The target is an HPr family phosphocarrier protein from a Clostridiaceae bacterium, and the binder is a nanobody; residues are numbered sequentially along each chain as shown.

Target: MQRCQILLSSIERVKNFVRLVNQYPGQISIVSGPYVVDAKSIMGIFSLNLNEPVTVEMRDDVPAELMERLAPFSICQNNPDQQA

Starting nanobody: QVQLVESGGGSVQAGGSLRLSCAASGRTSSILLMAWFRQAPGKERENVAVIFTDLGTAYYAESVKGRFTISRDNAKNTVYLQMNSLKPEDTAVYYCAAVDEDRYGANIERLFDYWGQGTQVTVSS

Backbone model:
């Protein structure tokens, strides 16, 4: 499983993010505190508190290409993977 | 500075169809997102569908997917909700909503600053 922290603090960012993830197969989730929602569901995403960063979780069957295309939303570029 | 007026509500038997309209006026060129909400008696208001004004991309609540279609006529600044295969549980007051600022809210309902007065839809069995 791959993880990336993103910031979706505007309508335009949510729009572009959902459009992007819907291009890919596999299970993609967003985690915000105790909440887990389907990243492909804009209704679910809008139910979260998006003023703070949220975590995208991508199962192993999600193409690795998506991680690179999340760069415009990502905040993990400036904070290397803390698991390493 | 945006006014929204819904129309098209009414009574219909289960299995029937209705088409709701939401006419927007005022400073409509800045509208980013429009939506339909509904509220049945004794229940919380829920989002039914949303449409982005740039490309017309639409999203739906699971309970209405395949039955309802949201669309927009850019020339008239009007949003429609085509409701097919209506069920008694679709009975509610339907509200049109819009937002013209690219901002974040705590949930989808709080994103919207502009609201219509609502139109009643009643589906009898």

Every structure here is modelled, and every change in binding is a structure prediction model's judgement of that variant's interface; nothing has been measured.

## Variant 1: T57→I, Y104→R, L111→I

Made in the starting nanobody, this triple swap is predicted to be damaging, and the start remains the running best. T57 sits in CDR2, where it only grazes target R19. The other two positions are in CDR3: Y104 lies against target S9, N49, L50 and N51 and its side chain hydrogen-bonds to the backbone of L48, while L111 rests on target F46. The model finds no dependable placement for the variant, so its new contacts cannot be read. Replacing an aromatic residue with a charged one at 104 may contribute, but the three swaps are not separated.

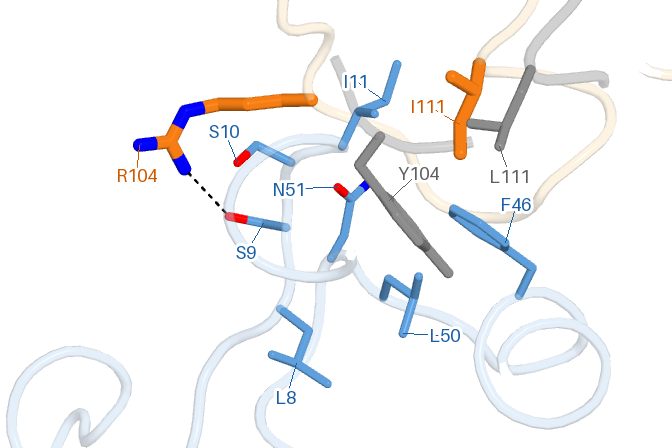
Close-up of Y104→R and L111→I, with the old side chains in gray, the new ones in orange and target residues L8, S9, S10, I11, F46, L50 and N51 in blue. These views use one predicted model apiece and draw its polar contacts as dashes; the text goes by what most predictions agree on, which may be fewer bonds.

## Variant 2: Y104→A, G105→R

The predicted effect of this CDR3 pair is positive, and the variant becomes the running best. In the start, Y104 covers target S9, N49, L50 and N51 and bonds to the backbone of L48. A104 gives up much of that surface but keeps contact with S9 and L50, and its backbone now pairs with the backbone of S9. Next to it, G105 has only a glancing contact with target L48; R105 adds an equally light one with L50. A small side chain probably lets the loop sit closer to the target here, though the pair was tested together and neither swap can claim the gain.

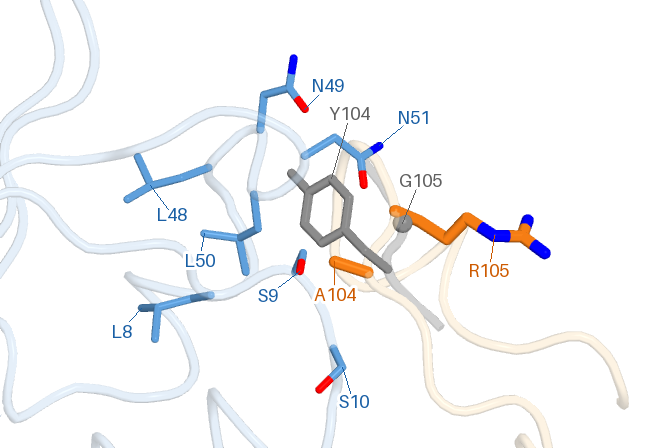
Close-up of Y104→A and G105→R with target residues L8, S9, S10, L48, N49, L50 and N51.

## Variant 3: R103→G, L111→I

This pair, again in CDR3, is predicted to be strongly damaging, so the running best is unchanged. Before the swaps, R103 lightly touches target S9, S10 and I11, and L111 fills space against target I11 and F46. Afterwards the model offers no reliable pose, and the fate of those contacts is unknown. L111→I keeps the side chain greasy and changes only its shape, whereas R103→G removes a side chain altogether. The contacts do not say which of the two matters more.

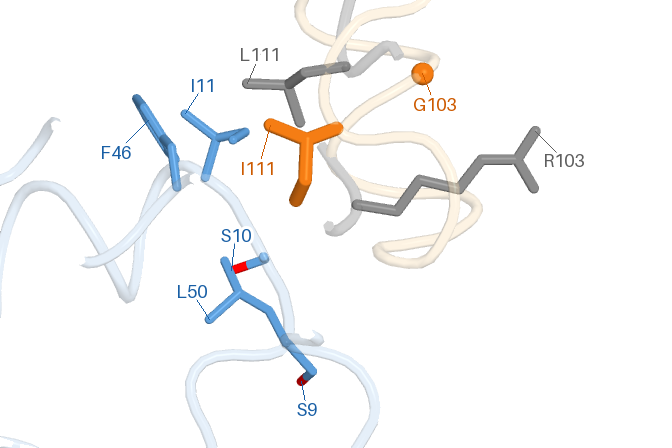
Close-up of L111→I and R103→G with target residues S9, S10, I11, F46 and L50.

## Variant 4: I108→G

On its own, this CDR3 swap has a large negative predicted effect, and it is not carried forward. I108 does two jobs in the running best: its side chain lies against target F46, and its backbone hydrogen-bonds to the backbone of the same residue. Glycine still has a backbone that could form that bond, but it has no side chain to set against the phenylalanine. The variant's pose is too uncertain to show what remains. Because nothing else changes, the predicted loss belongs to this position, and the missing hydrophobic side chain is the likely reason.

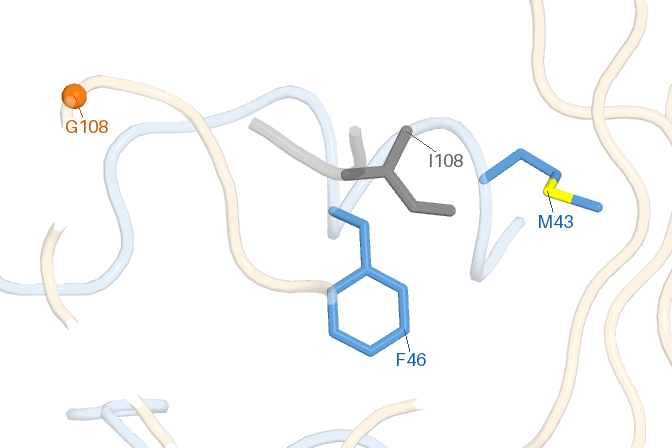
Close-up of I108→G, the variant laid onto the earlier design's pose, with target residues M43 and F46.

## Variant 5: Y59→F, R103→K

Together these swaps are predicted to be damaging, and the running best stays as it was. Y59, in CDR2, sits against target V18 and I42. F59 keeps I42, exchanges V18 for M43, and no longer has the tyrosine's hydroxyl. In CDR3, K103 retains the positive charge of R103 and the same light touches on target S9, S10 and I11. Elsewhere the binder's F52 even gains contact with target F46. The listed contacts therefore do not account for the poorer prediction.

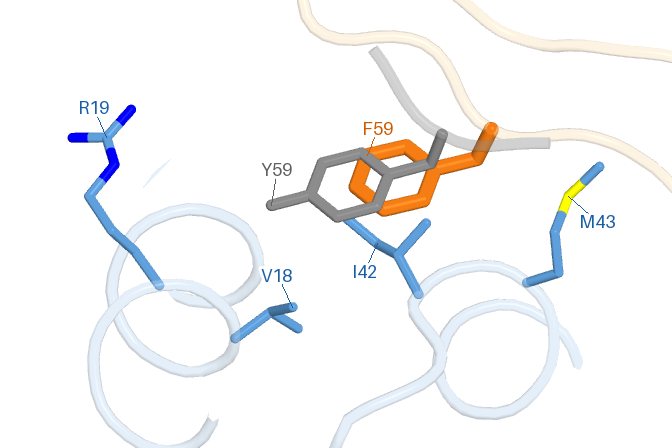
Close-up of Y59→F with target residues V18, R19, I42 and M43.

## Variant 6: Y59→W, D102→Y, N107→R

The predicted effect of this triple swap is strongly negative, and none of it is kept. Y59 in CDR2 begins against target V18 and I42. In CDR3, D102 lies along target E12 and its side chain hydrogen-bonds to the backbone of I11 and E12, while N107 only brushes F46. The variant has no trustworthy pose from which to read replacements. All three new side chains are larger than the old ones, and D102→Y also removes a charged hydrogen-bonding group, so crowding and lost polar contact are both plausible. The swaps cannot be ranked against each other.

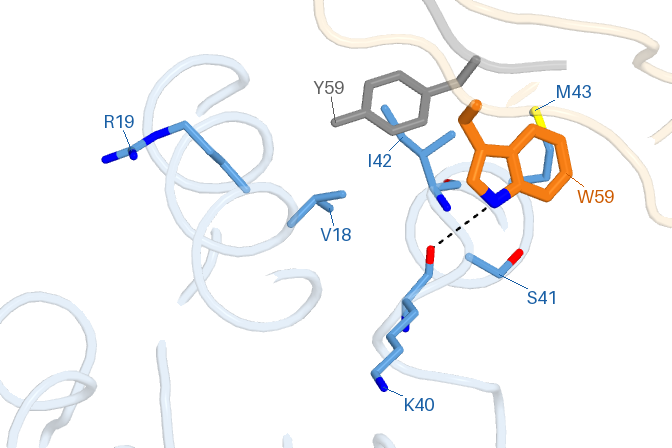
Close-up of Y59→W with target residues V18, R19, K40, S41, I42 and M43.

## Variant 7: A106→Q

This single CDR3 swap is predicted to be advantageous, and it becomes the running best. A106 has only light contact with target F46, S47, L48 and N49. Q106 settles against L48 and N49, and its side chain hydrogen-bonds to the backbone of S47. The neighboring loop shifts slightly as well: the backbone bond to target F46 now comes from N107 instead of I108. A longer, uncharged polar side chain probably suits this stretch because it can both cover surface and hydrogen-bond.

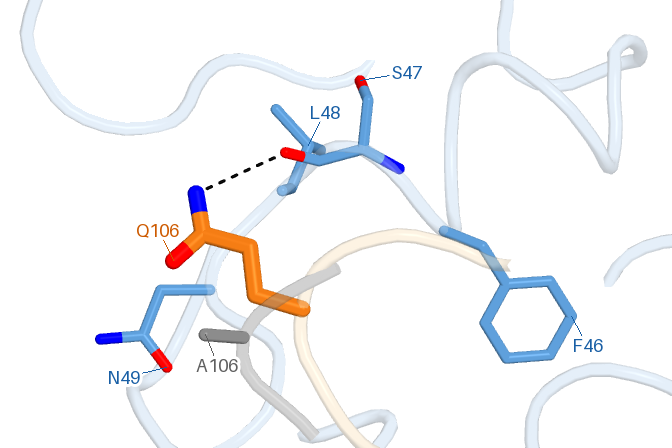
Close-up of A106→Q with target residues F46, S47, L48 and N49.

## Variant 8: R103→Y, I108→V

Both swaps fall in CDR3, and the pair is predicted to be very damaging; the running best does not change. R103 makes slight contact with target S9, S10 and I11, and I108 still rests its side chain on target F46. No confident arrangement emerges for Y103 or V108. Valine is hydrophobic like isoleucine but smaller, so it may fill the space by F46 less well, while R103→Y trades a positive charge for an aromatic ring. Either could be responsible.

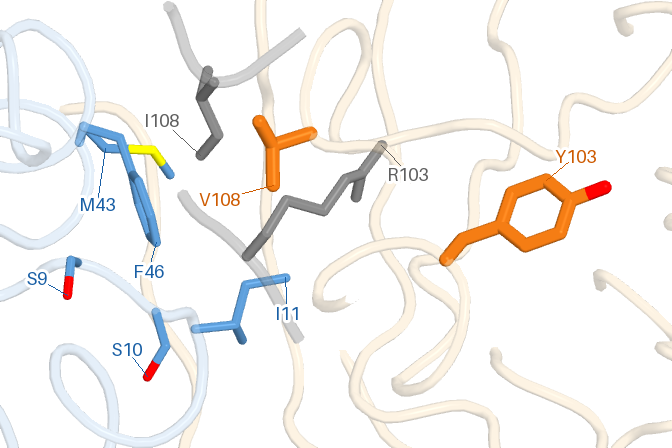
Close-up of I108→V and R103→Y, the variant laid onto the earlier design's pose, with target residues S9, S10, I11, M43 and F46.

## Variant 9: D54→E, Y59→D

This CDR2 pair is predicted to be advantageous and is carried forward. D54 starts with salt bridges to target K15 and R19; E54 keeps the one to K15 but comes near the like-charged E12. Y59 starts against target V18 and I42. D59 instead hydrogen-bonds to S41 and to the backbone of I42 and M43, while lying against all three. Around them, the binder's L32 gains I11, L33 gains F46 and V50 gains I42, although T57 loses a hydrogen bond to R19, Q106 its contact with L48, and N107 its backbone bond to F46. A compact, polar acid at 59 seems well matched to this hydrogen-bonding stretch, but the test does not separate the two swaps.

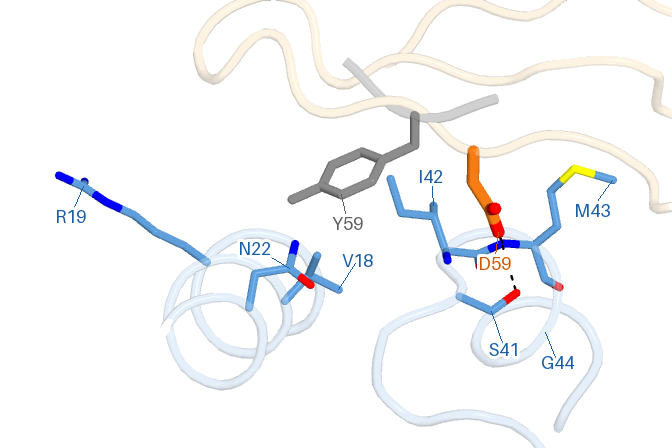
Close-up of Y59→D with target residues V18, R19, N22, S41, I42, M43 and G44.

## Variant 10: L32→Y, F52→P

The predicted effect is strongly negative, and the running best is retained. L32, in CDR1, sits on target I11. F52, in CDR2, is far more connected, reaching target I11, V14, K15, I42 and F46. The variant's pose is not dependable enough to show what Y32 and P52 do. Proline is smaller than phenylalanine, lacks the aromatic ring and stiffens the backbone, so losing F52 is a reasonable suspect. L32→Y changes in the same step, however, and may share the blame.

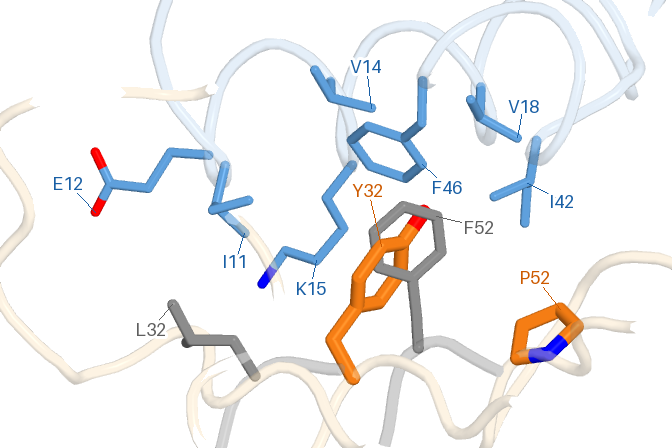
Close-up of F52→P and L32→Y with target residues I11, E12, V14, K15, V18, I42 and F46.

## Variant 11: A58→W, A104→H

These swaps, one in CDR2 and one in CDR3, are predicted to be damaging, so neither is adopted. A58 only grazes target I42, and W58 does no more despite its much larger side chain. At 104, alanine rests on target S9; histidine keeps that contact and adds side-chain hydrogen bonds to N51 and to the backbone of S9. Q106 also gains a hydrogen bond to N49. On paper the variant has more contacts, yet it is predicted to be worse, and the contacts do not explain why.

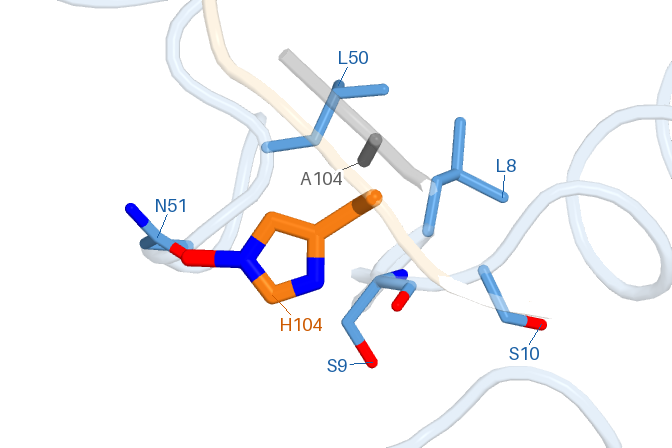
Close-up of A104→H with target residues L8, S9, S10, L50 and N51.

## Variant 12: D100→G, R103→G, R105→A

All three swaps shorten side chains in CDR3, and together they are predicted to be advantageous; this variant becomes the running best. D100 has no steady contact with the target, and G100 lightly touches I11. R103 bonds through its backbone to the backbone of I11, which G103 only skims. R105 has slight contact with target F46 and L48, whereas A105 nestles against S9, S10 and L50. T57 also reaches V18, and I108 regains its backbone bond to F46. In exchange, F52 loses I11 and D102 loses a hydrogen bond to S10, while E54 moves away from E12. Less bulk probably lets the loop fit more closely, but the swaps are not isolated.

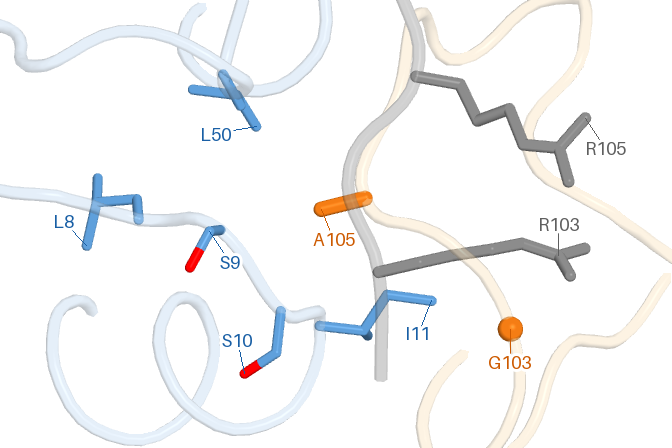
Close-up of R105→A and R103→G, the old binder laid onto the new pose, with target residues L8, S9, S10, I11 and L50.

## Variant 13: L32→Q, E54→D, L111→P

This combination is predicted to be severely damaging, and the running best stands. In CDR1, L32 lies against target I11 and E12; Q32 keeps only I11. In CDR2, E54 forms salt bridges with both K15 and R19, and the shorter D54 holds only K15. In CDR3, L111 covers target I11 and F46, while P111 is left with a faint touch on I11. I108 also loses M43. Each site gives up contact, which fits the prediction, but their separate shares are unknown.

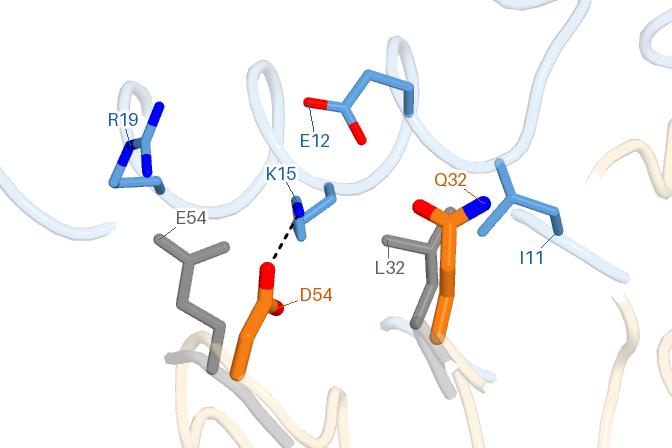
Close-up of L32→Q and E54→D with target residues I11, E12, K15 and R19.

## Variant 14: D59→Y

Restoring the starting residue at this CDR2 position is predicted to be very damaging, so D59 stays in the running best. There, D59 hydrogen-bonds to target S41 and to the backbone of I42 and M43, and it sits closely against all three. With Y59 the model reaches no reliable pose. This is a single swap, so the large predicted loss can be assigned to position 59 in the current design. Tyrosine is bulkier and carries no charge, and probably cannot take the aspartate's place here.

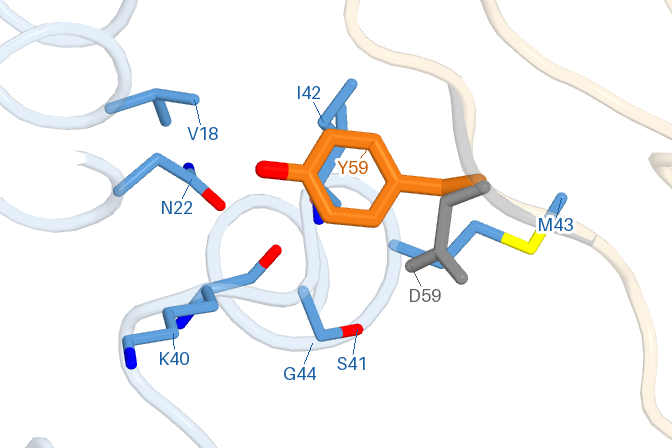
Close-up of D59→Y, the variant laid onto the earlier design's pose, with target residues V18, N22, K40, S41, I42, M43 and G44.

## Variant 15: L32→M, D59→G

The predicted effect of this pair is strongly negative, and it is set aside. M32, in CDR1, keeps the contacts of L32 with target I11 and E12 and adds K15. In CDR2, G59 loses every hydrogen bond that D59 makes to S41, I42 and M43, leaving faint contact with the last two. L33 gains I11, but I108 loses M43. The missing acid is the likelier cause, since M32 gives up nothing listed, though the two swaps are tested only together.

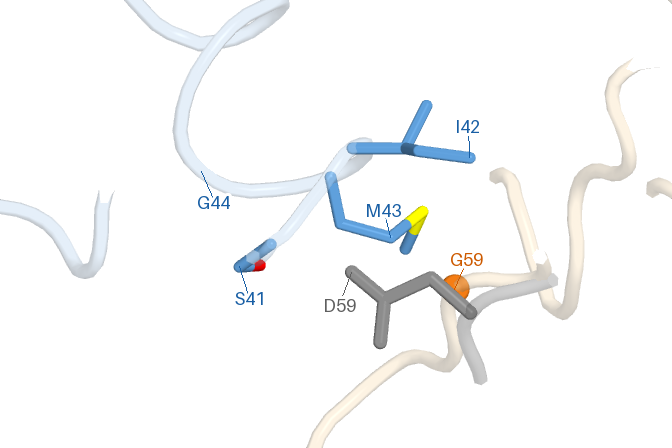
Close-up of D59→G with target residues S41, I42, M43 and G44.

## Variant 16: T57→K, E101→Y, A104→L

This triple swap is predicted to be highly damaging, and the running best is unchanged. T57, in CDR2, rests on target V18 and I42; K57 keeps I42 but swaps V18 for a hydrogen bond to N22. In CDR3, E101 lies near the like-charged E12, and Y101 has no steady contact at all. L104 adds only a light touch on S9 to the one A104 has with I11. I108 loses M43. Removing a charge clash at 101 might have been expected to help, so the listed contacts explain the large loss only in part.

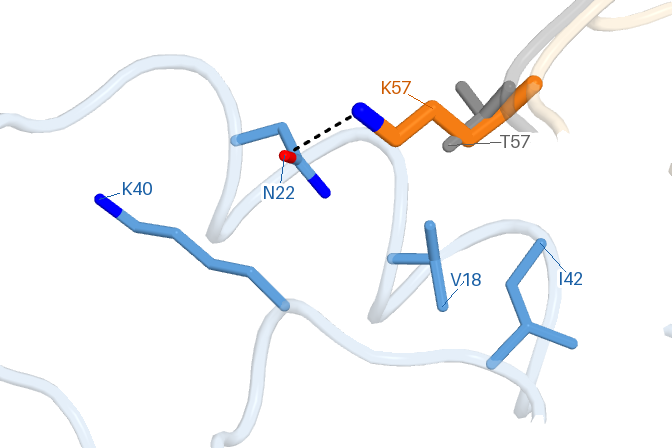
Close-up of T57→K with target residues V18, N22, K40 and I42.

## Variant 17: V50→L, A105→S, I108→L

The three swaps are conservative in size, yet together they are predicted to be strongly damaging, and none is kept. In CDR2, L50 retains V50's contacts with target I42 and M43. In CDR3, S105 loses A105's close fit against S9, S10 and L50, keeping only light touches on L48, L50 and N51. L108 still meets F46 but loses M43 and the backbone bond to F46. D102 gains S10 and a bond to the backbone of I11, and F52 gains I11, but F52 and T57 both lose V18. The losses at 105 and 108 fit the prediction without showing which matters more.

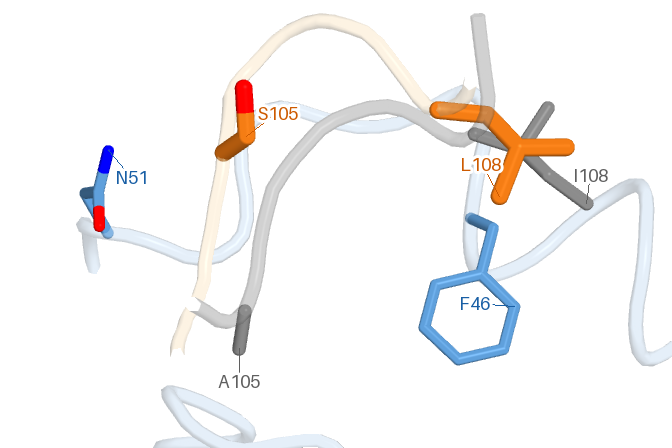
Close-up of A105→S and I108→L, the old binder laid onto the new pose, with target residues F46 and N51.

## What this target wants from a binder

The overall best is the variant carrying D100→G, R103→G and R105→A on top of the earlier accepted swaps, and it is predicted to be far better than the start.

Final nanobody: QVQLVESGGGSVQAGGSLRLSCAASGRTSSILLMAWFRQAPGKERENVAVIFTELGTADYAESVKGRFTISRDNAKNTVYLQMNSLKPEDTAVYYCAAVGEDGAAQNIERLFDYWGQGTQVTVSS

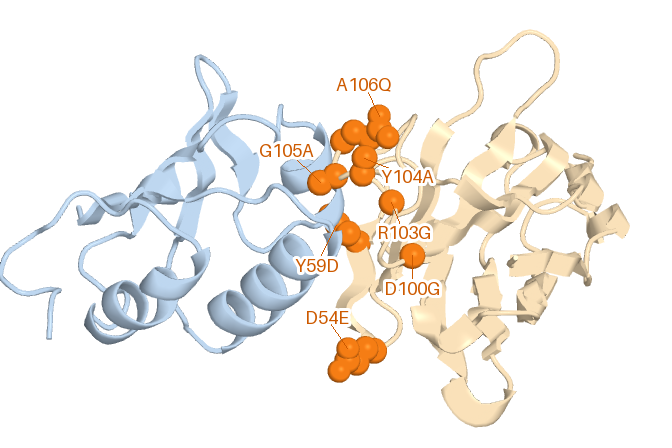
The whole final complex, with the target in pale blue, the binder in pale orange and the side chains that differ from the start shown as orange spheres.

The predictions favor a hydrophobic core set against target I11, V14, V18, I42, M43 and F46. I108 is its best-supported position: glycine alone is strongly damaging there, and valine and leucine fail in company. L111, F52, V50 and L32 also belong to this core, and no replacement tried at them is kept, but each was changed alongside others.

At the edge of that core, position 59 favors aspartate, which hydrogen-bonds around S41, I42 and M43; returning to tyrosine alone is strongly damaging. Position 54 favors an acid facing the positive K15 and R19. Glutamate reaches both in the final design, though its advantage over aspartate is never isolated.

Where CDR3 meets S9, S10 and L50, small residues do best: alanine at 104 and 105, with glycine at 103. That preference may depend on the rest of the loop, since R103→G also appears in a failed pair and arginine at 105 was once part of a gain. Position 106 favors glutamine, supported by a single swap.

The predictions advise against trimming or reshaping the hydrophobic core, placing bulk at 59 or 104, and judging a variant by its number of contacts alone.